# Designing a nanobody against a PTS EIIA domain

The target, a PTS EIIA type-2 domain-containing protein from Bacilli: MNNSQLINKSLIELNVHAQTKNEALREVANIAYNAGRLESGESYLNGMLERENTSTTGFGGGVAIPHAKVDGVLEPTISVIKLKQAVEWNAMDDKPVQLLIALAVPKKQEGTVHLKLLAKLSENLMEEDFVDSLQSANTKEEILKTITSIFK

The starting binder, a 121-residue nanobody (VHH): QVQLQESGGGLVQPGGSLRLSCAASGRIDEKYFMSWFRQAPGKEREFVATALGGNGFAFYADSVQGRFTVSRDNAKNTVYLQMNSLKPEDTAVYYCAIIRPSSDEDEDDYWGQGTQVTVSS

In silico complex, binder last:
């Protein structure tokens, strides 16, 4: 998978305002849509909301990994959003979430591509240094460098 | 080097339940997912559910949401799939897998031999 196709600076936003999980997911969808990755921001938003209804995407350590397989996602896409304030997510460790690493995958993607992406993210989110690097980052370039470092 | 053995398959009526188990021959790092896939005759193998060892983070295919529950016992190197409200379309061979997020190759994944689940009246 080409790292520059998966994420770029247009898919990263810092200091994003949202008061609720639903507001935060809307910002995720807007960012991916504005970056030219979606035919419909509403389709991606609805997919992520449906996913949240089944179990939390709040991984822990202040991080959530919202994701959806939807029609109208043009290519596998990671978006990263740092919220201005933490938002309740019913995360695995019961802490609110401030960092979102969101994944959009075309619905027709075959095999285990989406699972491989989620596994790679989750493996690294178990590492304190990786999470600390993202949480302490102050620029889009720092975020981009850290995220692309785990994909080859 | 790691062998996976599924068990718990069988014949069940629609609406019934089964619990699948998959034991690994050795210790599995908590950072790895232990996953369930299934393959019905004439269909491609599809993802069902997965569980991370460390914090129990899990996710599911849309078709099984709310009916299946994956869980993991790291001390026993075992993943479980509780299947409730079974439907005829759940009929398949169910495979256990360890998905390794290798940067180089998909070949790092380990697969079991499979266990047959048949949902029929």

The site has two main parts. A helical stretch of the target presents Leu115, Leu118, Ala119, Ser122 and Met126, bordered by the charged Lys116, Lys120, Glu123 and Glu127. Nearby, the target's loops supply Thr57, Phe59, Ile65 and Met92. At the start, the binder's CDR1 and CDR3 face the helical stretch, while CDR2 reaches both parts.

Every structure and outcome here is computed, and none comes from an experiment. Residues are numbered sequentially along each chain rather than by an antibody scheme, and all edits are to the binder.

## CDR2 and the target's loops

Is Thr50→Asp + Leu52→Met + Phe57→Val + Ile99→Phe deleterious to binding? Yes, severely so in the prediction. Originally, the binder's Thr50 rests on the target's Leu115, Leu52 on its Phe59 and Met126, Phe57 on its loops, and Ile99 on its Lys116. The variant cannot be placed reliably on the target. A charge beside a leucine or the loss of a broad ring could each be costly, but the effects cannot be separated.

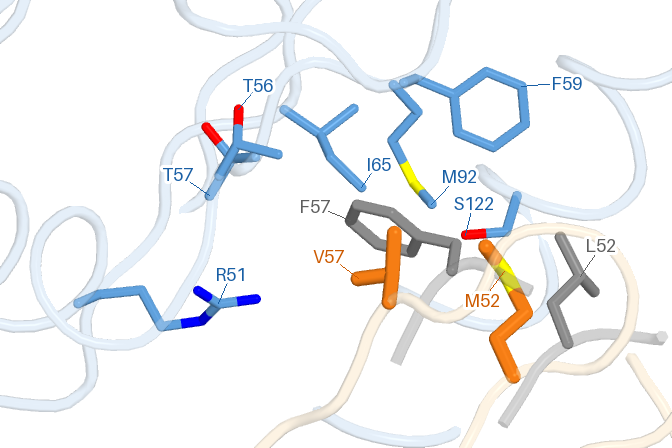
Phe57→Val and Leu52→Met near the target's Thr57, Phe59, Ile65 and Met92, with old side chains gray, new ones orange and target residues blue. Each close-up shows one of several predicted models, with close polar atoms joined by dashes; the text follows the consensus of the predictions, so the two can differ.

Does Asn55→Leu + Phe57→Tyr + Ile99→Met + Ser103→Asp affect binding? It seems to: predicted binding weakens sharply. No dependable pose remains. Leucine cannot reproduce the side-chain hydrogen bond from the binder's Asn55 to the backbone of the target's Phe59, and Tyr57 brings a hydroxyl to a largely nonpolar patch. The CDR3 edits alter a contact with the target's Lys116 and a glancing one with Lys120, so the cause stays open.

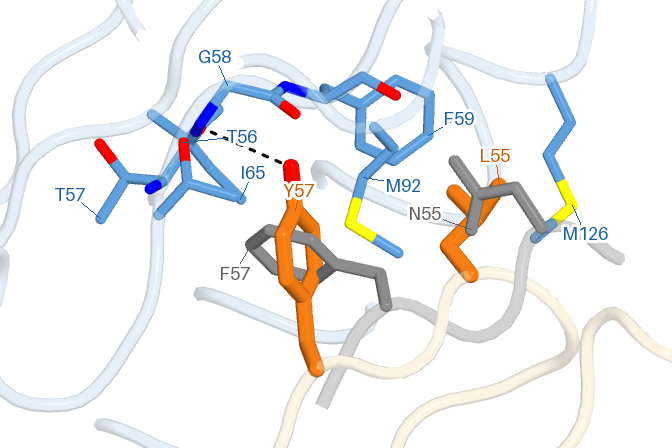
Phe57→Tyr and Asn55→Leu beside the target's Thr57, Phe59, Ile65 and Met92.

Does Phe57→Gln alone damage binding? It does; modelled binding suffers badly. The binder's phenylalanine lies against the target's Thr57, Phe59, Ile65 and Met92, whereas with glutamine the complex has no trustworthy arrangement. This single edit suggests that the patch needs a broad, nonpolar partner, which a flexible amide cannot provide.

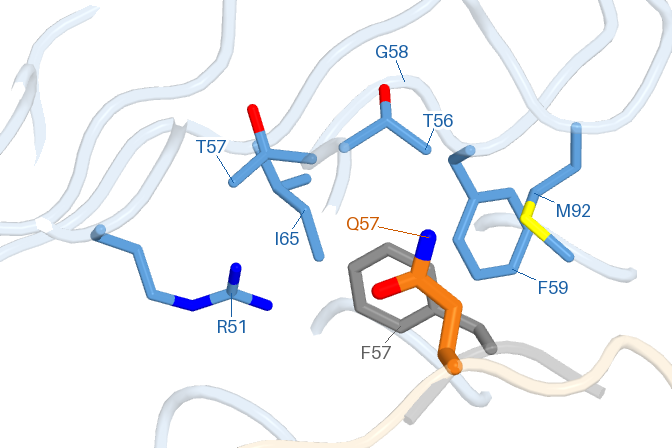
Phe57→Gln among the target's Thr57, Gly58, Phe59, Ile65 and Met92.

How does the Gly56→Ala variant bind compared with the best design so far, still the starting nanobody? It is predicted to bind more weakly. Both glycine and alanine only graze the target's Met92, but elsewhere the binder's Lys31 loses its salt bridge to the target's Glu127. The local contacts explain little; perhaps this turn of CDR2 relies on glycine's backbone freedom.

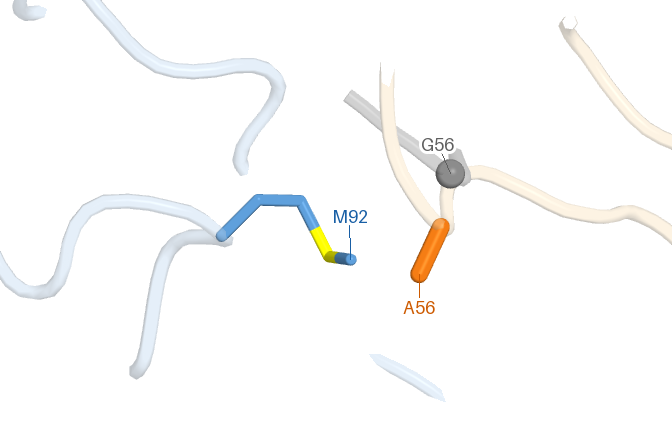
Gly56→Ala next to the target's Met92.

Is Asn55→Val deleterious? Yes, the computed binding is poorer. The binder's asparagine hydrogen-bonds to the backbone of the target's Phe59, and with valine the pose becomes uncertain. Valine has no polar side-chain group and branches close to the backbone, so it may both forfeit the bond and strain the turn.

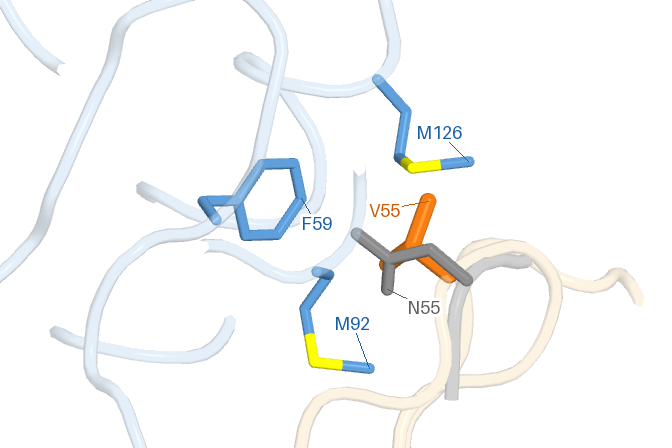
Asn55→Val, with the variant laid onto the earlier design's pose, near the target's Phe59, Met92 and Met126.

## Across the binder's three loops

Does Ser35→Arg affect binding? It doesn't appear to in the prediction. This CDR1 serine brushes the target's Leu115, while arginine brushes Ala119 in a shifted pose. The binder's Phe33 gains the target's Glu123, its Phe59 gains Ala119, and its Asp62 pairs with Lys69. Meanwhile its Lys31 leaves the target's Met126, and its Phe37 leaves Thr112 and Leu115. Gains and losses apparently cancel, and Ser35 stays.

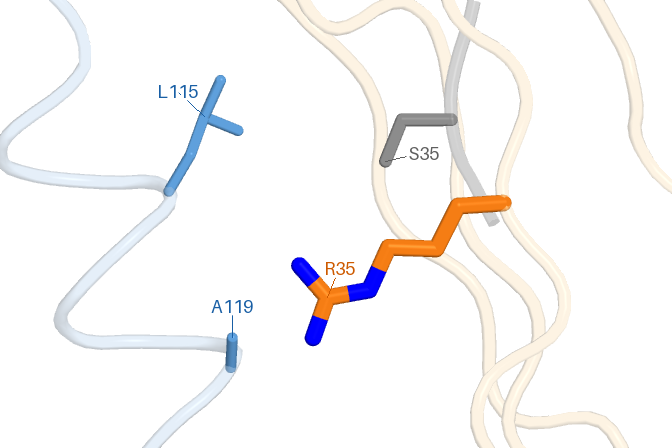
Ser35→Arg beside the target's Leu115 and Ala119.

Does Leu52→Arg + Pro101→Ser damage binding? It does; expected binding falls steeply. The binder's Leu52 sits against the target's Phe59 and Met126. Its Pro101, in CDR3, covers the target's Ala119, Lys120 and Glu123, with a backbone hydrogen bond to Lys120. The variant yields no credible pose. Placing a charge between nonpolar side chains is a plausible cause, though removing proline may also loosen CDR3.

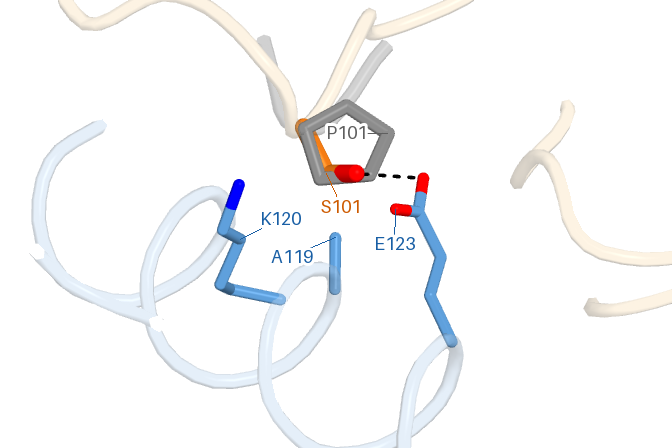
Pro101→Ser facing the target's Ala119, Lys120 and Glu123.

How does the Gly53→Val variant compare with the best design so far? It is modelled to bind more tightly. Neither residue at this CDR2 position makes a lasting contact with the target, and the binder's Lys31 even loses its packing on the target's Met126. The contacts do not explain the gain, although valine might steady the loop. Val53 is carried forward.

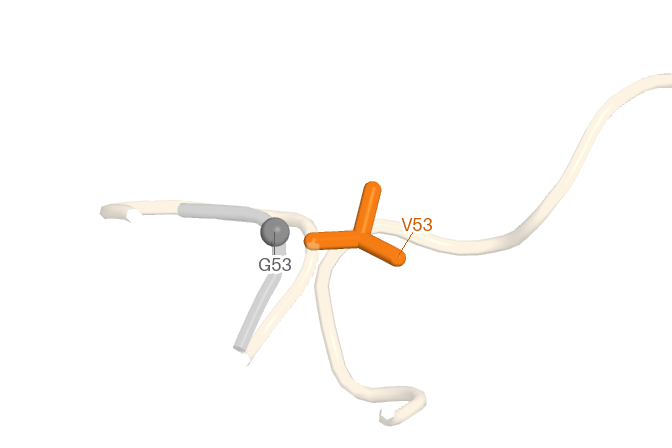
Gly53→Val, with no target residue close enough to be drawn.

Is Leu52→Asn deleterious? Yes, it lowers predicted binding. Leucine engages the target's Phe59 and Met126, while the polar asparagine merely skims Met126. The binder's own Phe59 gains contact with the target's Leu115, but the salt bridge from its Lys31 to the target's Glu127 disappears. Position 52 seems to need nonpolar surface that spans the target's loop and helix.

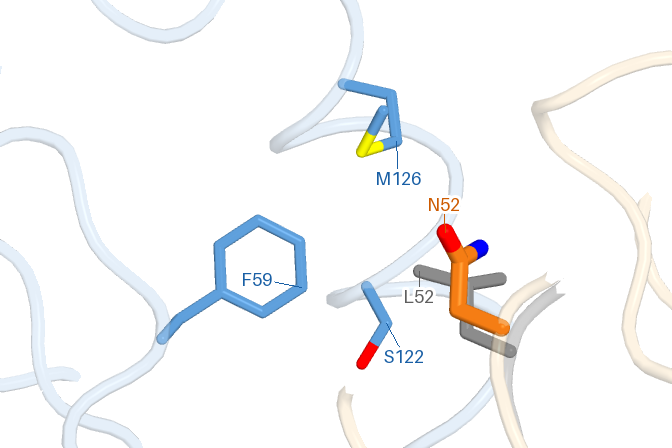
Leu52→Asn near the target's Phe59, Ser122 and Met126.

## CDR1 and CDR3 along the helix

Does Phe33→Tyr affect binding? Not appreciably, as computed. Tyrosine keeps this CDR1 position against the target's Ala119 and Ser122 and adds a hydrogen bond to Ser122. Elsewhere the binder's Phe59, Tyr60 and Gln65 pick up the target's Leu115, Thr54 and Arg51, respectively, while its Phe57 loses Met92. The new bond may only repay the cost of taking the hydroxyl out of water. The edit is not kept.

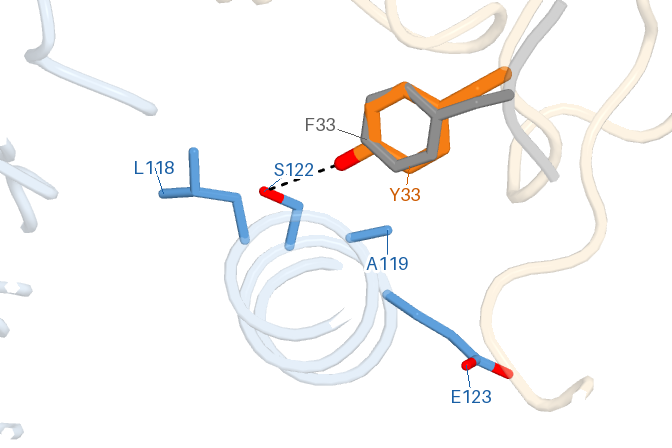
Phe33→Tyr beside the target's Leu118, Ala119, Ser122 and Glu123.

Does Phe33→Leu damage binding? It doesn't; predicted binding holds steady. Leucine retains the target's Ala119 but lets go of Ser122, which the binder's Leu52 now reaches. The binder's Phe57 also gains the target's Gly58. An aromatic ring thus seems optional at position 33, perhaps because a neighbor can compensate. With nothing gained, Phe33 remains.

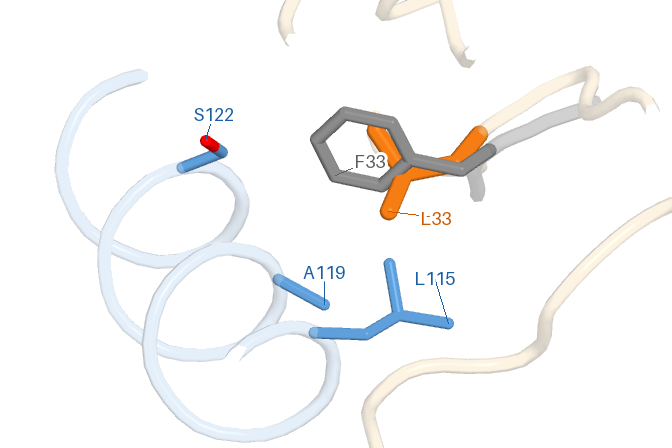
Phe33→Leu near the target's Leu115, Ala119 and Ser122.

How does the Glu30→Arg + Pro101→Leu variant compare with the best design so far? Its expected binding is stronger. The binder's Glu30 only grazes the target's Met126, whereas arginine lies against it and hydrogen-bonds to its backbone. Position 101 moves from the target's Ala119 and Glu123 to Leu115, a natural nonpolar partner for leucine.

The binder's Asn55 also gains packing on the target's Phe59, and its own Phe59 gains Leu115 and Ala119, though its Phe57 loses Met92. Either edit could be responsible for the improvement, and both are carried forward.

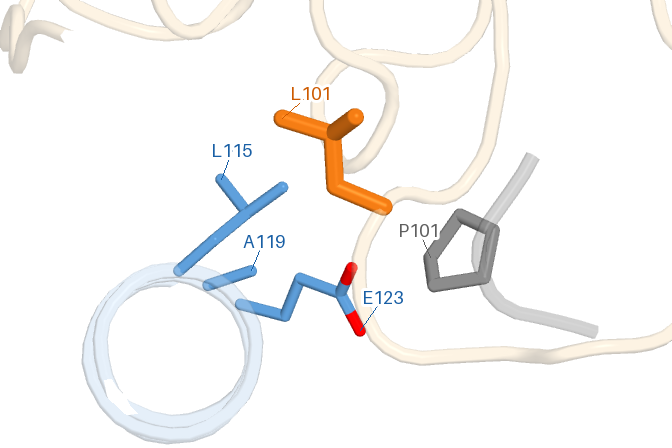
Pro101→Leu, with the old binder laid onto the new pose, beside the target's Leu115, Ala119 and Glu123.

Is Asp29→Phe + Tyr32→Asp + Ile99→Leu + Arg100→Asn deleterious? No, it is predicted to be advantageous. The binder's positions 29, 32 and 99 have no persistent target contact just before or after the change. Arg100 forms a salt bridge with the target's Glu123, which asparagine hardly reaches. The binder's Lys31 trades packing on the target's Glu127 for Met126, and its Asp62 loses a salt bridge to Lys69. These contacts leave the gain unexplained, and no single edit can be credited. All four are kept.

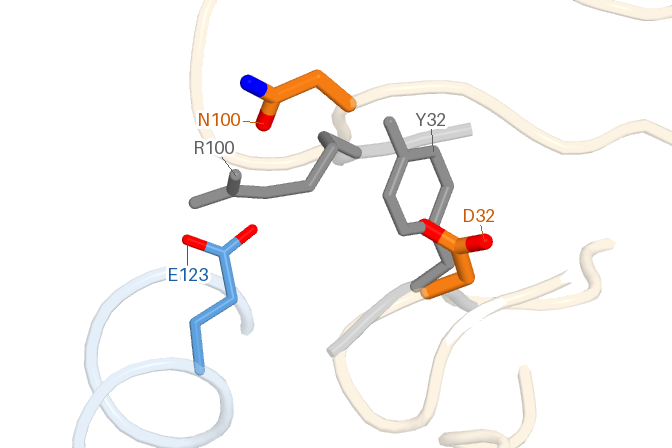
Arg100→Asn and Tyr32→Asp, shown with the target's Glu123.

Does Arg30→Val + Asn100→Lys affect binding? The modelled binding is about the same. Valine gives up most of arginine's contact with the target's Met126. Lysine, like asparagine, stays at the fringe of the target's Glu123 despite their opposite charges. The binder's Lys31 shifts its packing from the target's Met126 to Glu127. Unless the edits offset each other, both positions seem tolerant. Neither edit is adopted.

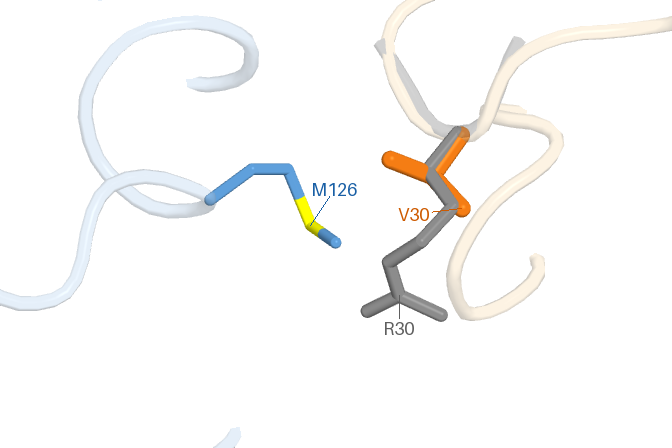
Arg30→Val next to the target's Met126.

## Around Met126 and the helical face

Does Leu52→Tyr damage binding? It does, and the predicted loss is large. Tyrosine keeps leucine's partners, the target's Phe59 and Met126, and adds Ser122 and Glu123. However, the binder's Lys31 loses both Met126 and its salt bridge to Glu127, and its Phe33 loses Ser122. The bulky ring probably crowds CDR1 away from the helix, so touching more of the target need not mean fitting it better.

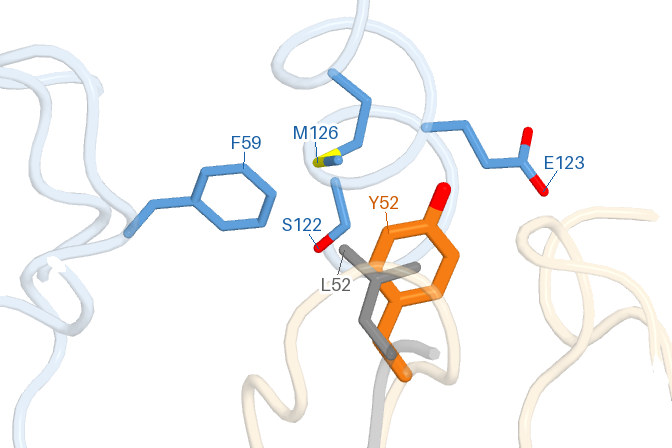
Leu52→Tyr among the target's Phe59, Ser122, Glu123 and Met126.

How does the Lys31→Tyr + Asp104→Gln variant compare with the best design so far? It is computed to bind more weakly. The binder's Lys31 lies on the target's Met126 and pairs with Glu127, whereas tyrosine only skims Glu123. In CDR3, glutamine reduces Asp104's salt bridge with the target's Lys116 to a faint touch. The binder's Arg30 picks up Glu127 and the Met126 backbone, and its Asp62 meets Lys69, apparently without making up the difference. Either lost charge could matter.

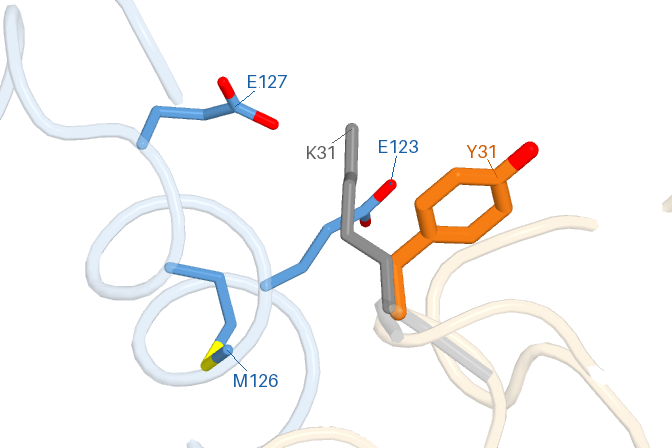
Lys31→Tyr near the target's Glu123, Met126 and Glu127.

Is Asn55→Asp + Phe57→Ile + Phe59→Trp + Leu101→Gly deleterious? Yes, strongly so in the prediction. The variant has no reliable pose. Aspartate lacks the donor group that the binder's Asn55 can offer the target's backbone, and isoleucine removes the ring facing the target's loops. Tryptophan enlarges the side chain resting on the target's Leu115, Leu118 and Ala119, while glycine removes another partner of Leu115. Any of these could contribute.

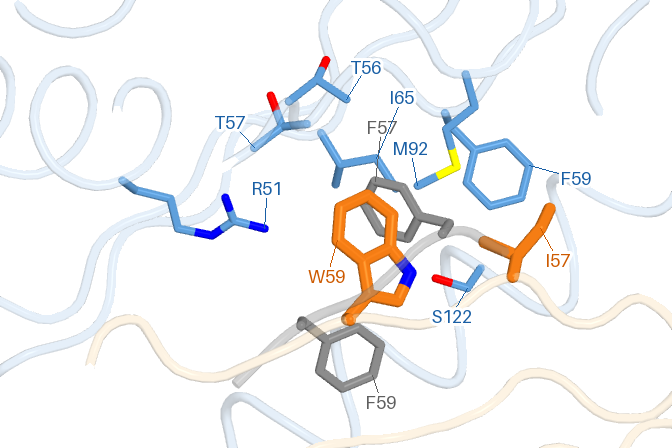
Phe59→Trp and Phe57→Ile, shown with the target's Arg51, Thr57, Phe59, Ile65 and Ser122.

Does Arg30→Met + Leu52→Met + Phe59→Ile + Ser102→Trp affect binding? It seems to: expected binding weakens. The binder's Met30 makes only slight contact with the target's Met126, its Met52 keeps leucine's partners and adds Ser122, and its Ile59 retains the ring's partners. Ser102 rests on the target's Ala119 and Lys120 and hydrogen-bonds to Glu123; tryptophan instead reaches Lys116, Leu117, Lys120 and Phe151.

The binder's Lys31 and Leu101 gain packing on the target's Glu127 and Ala119, respectively, while its Phe33 loses Glu123. The missing hydrogen bond may matter, but this variant cannot isolate it.

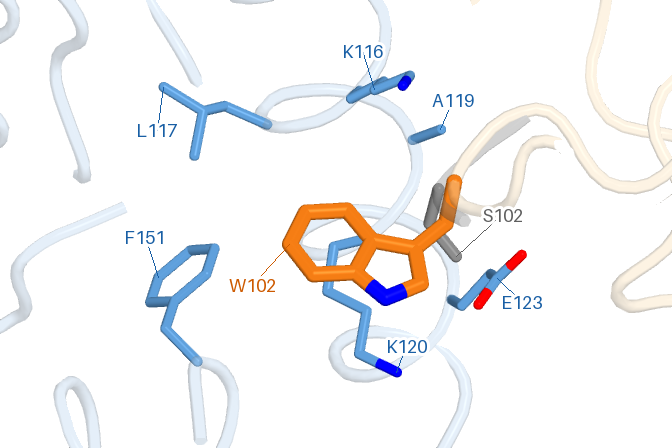
Ser102→Trp near the target's Lys116, Leu117, Lys120, Glu123 and Phe151.

## The whole interface

The best design overall carries Asp29→Phe + Glu30→Arg + Tyr32→Asp + Gly53→Val + Ile99→Leu + Arg100→Asn + Pro101→Leu. It is predicted to bind far better than the starting nanobody, with a confidently modelled interface.

Its sequence: QVQLQESGGGLVQPGGSLRLSCAASGRIFRKDFMSWFRQAPGKEREFVATALVGNGFAFYADSVQGRFTVSRDNAKNTVYLQMNSLKPEDTAVYYCAILNLSSDEDEDDYWGQGTQVTVSS

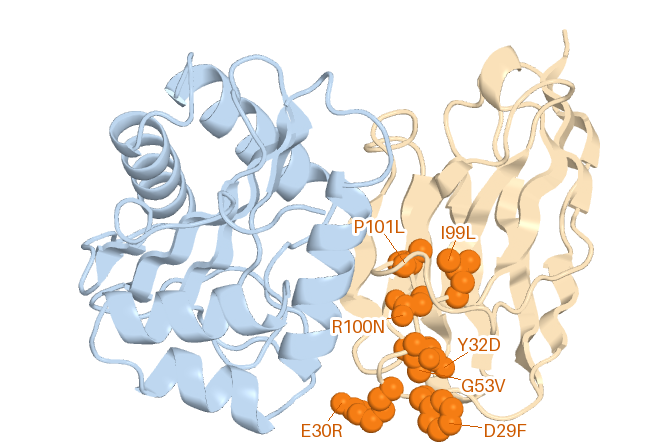
The whole final complex, with the target pale blue, the binder pale orange and side chains that differ from the start as orange spheres.

The predictions favor a closely fitted CDR2. That means phenylalanine at binder position 57 against the target's Thr57, Phe59 and Ile65, asparagine at 55 to bond with the target's backbone, and a medium-sized nonpolar leucine at 52 between the target's Phe59 and Met126. Glycine is preferred at 56 and valine at 53, for reasons the contacts leave unclear.

Along the helix, the favored design covers the target's Leu115, Leu118 and Ala119 with the binder's nonpolar Phe47, Phe59 and Leu101, joined by Phe33, where tyrosine or leucine serves about equally. At the edges, the binder's Arg30 rests on the target's Met126, Lys31 pairs with Glu127, Ser102 bonds to Glu123, and Asp104 pairs with Lys116. Edits at these edge positions come only in combinations, so their individual worth is less certain.

The predictions argue against trading the ring at binder position 57 for a polar chain, removing the amide at 55, or making 52 polar or bulky. They also warn against adding a contact at the expense of a neighbor's fit.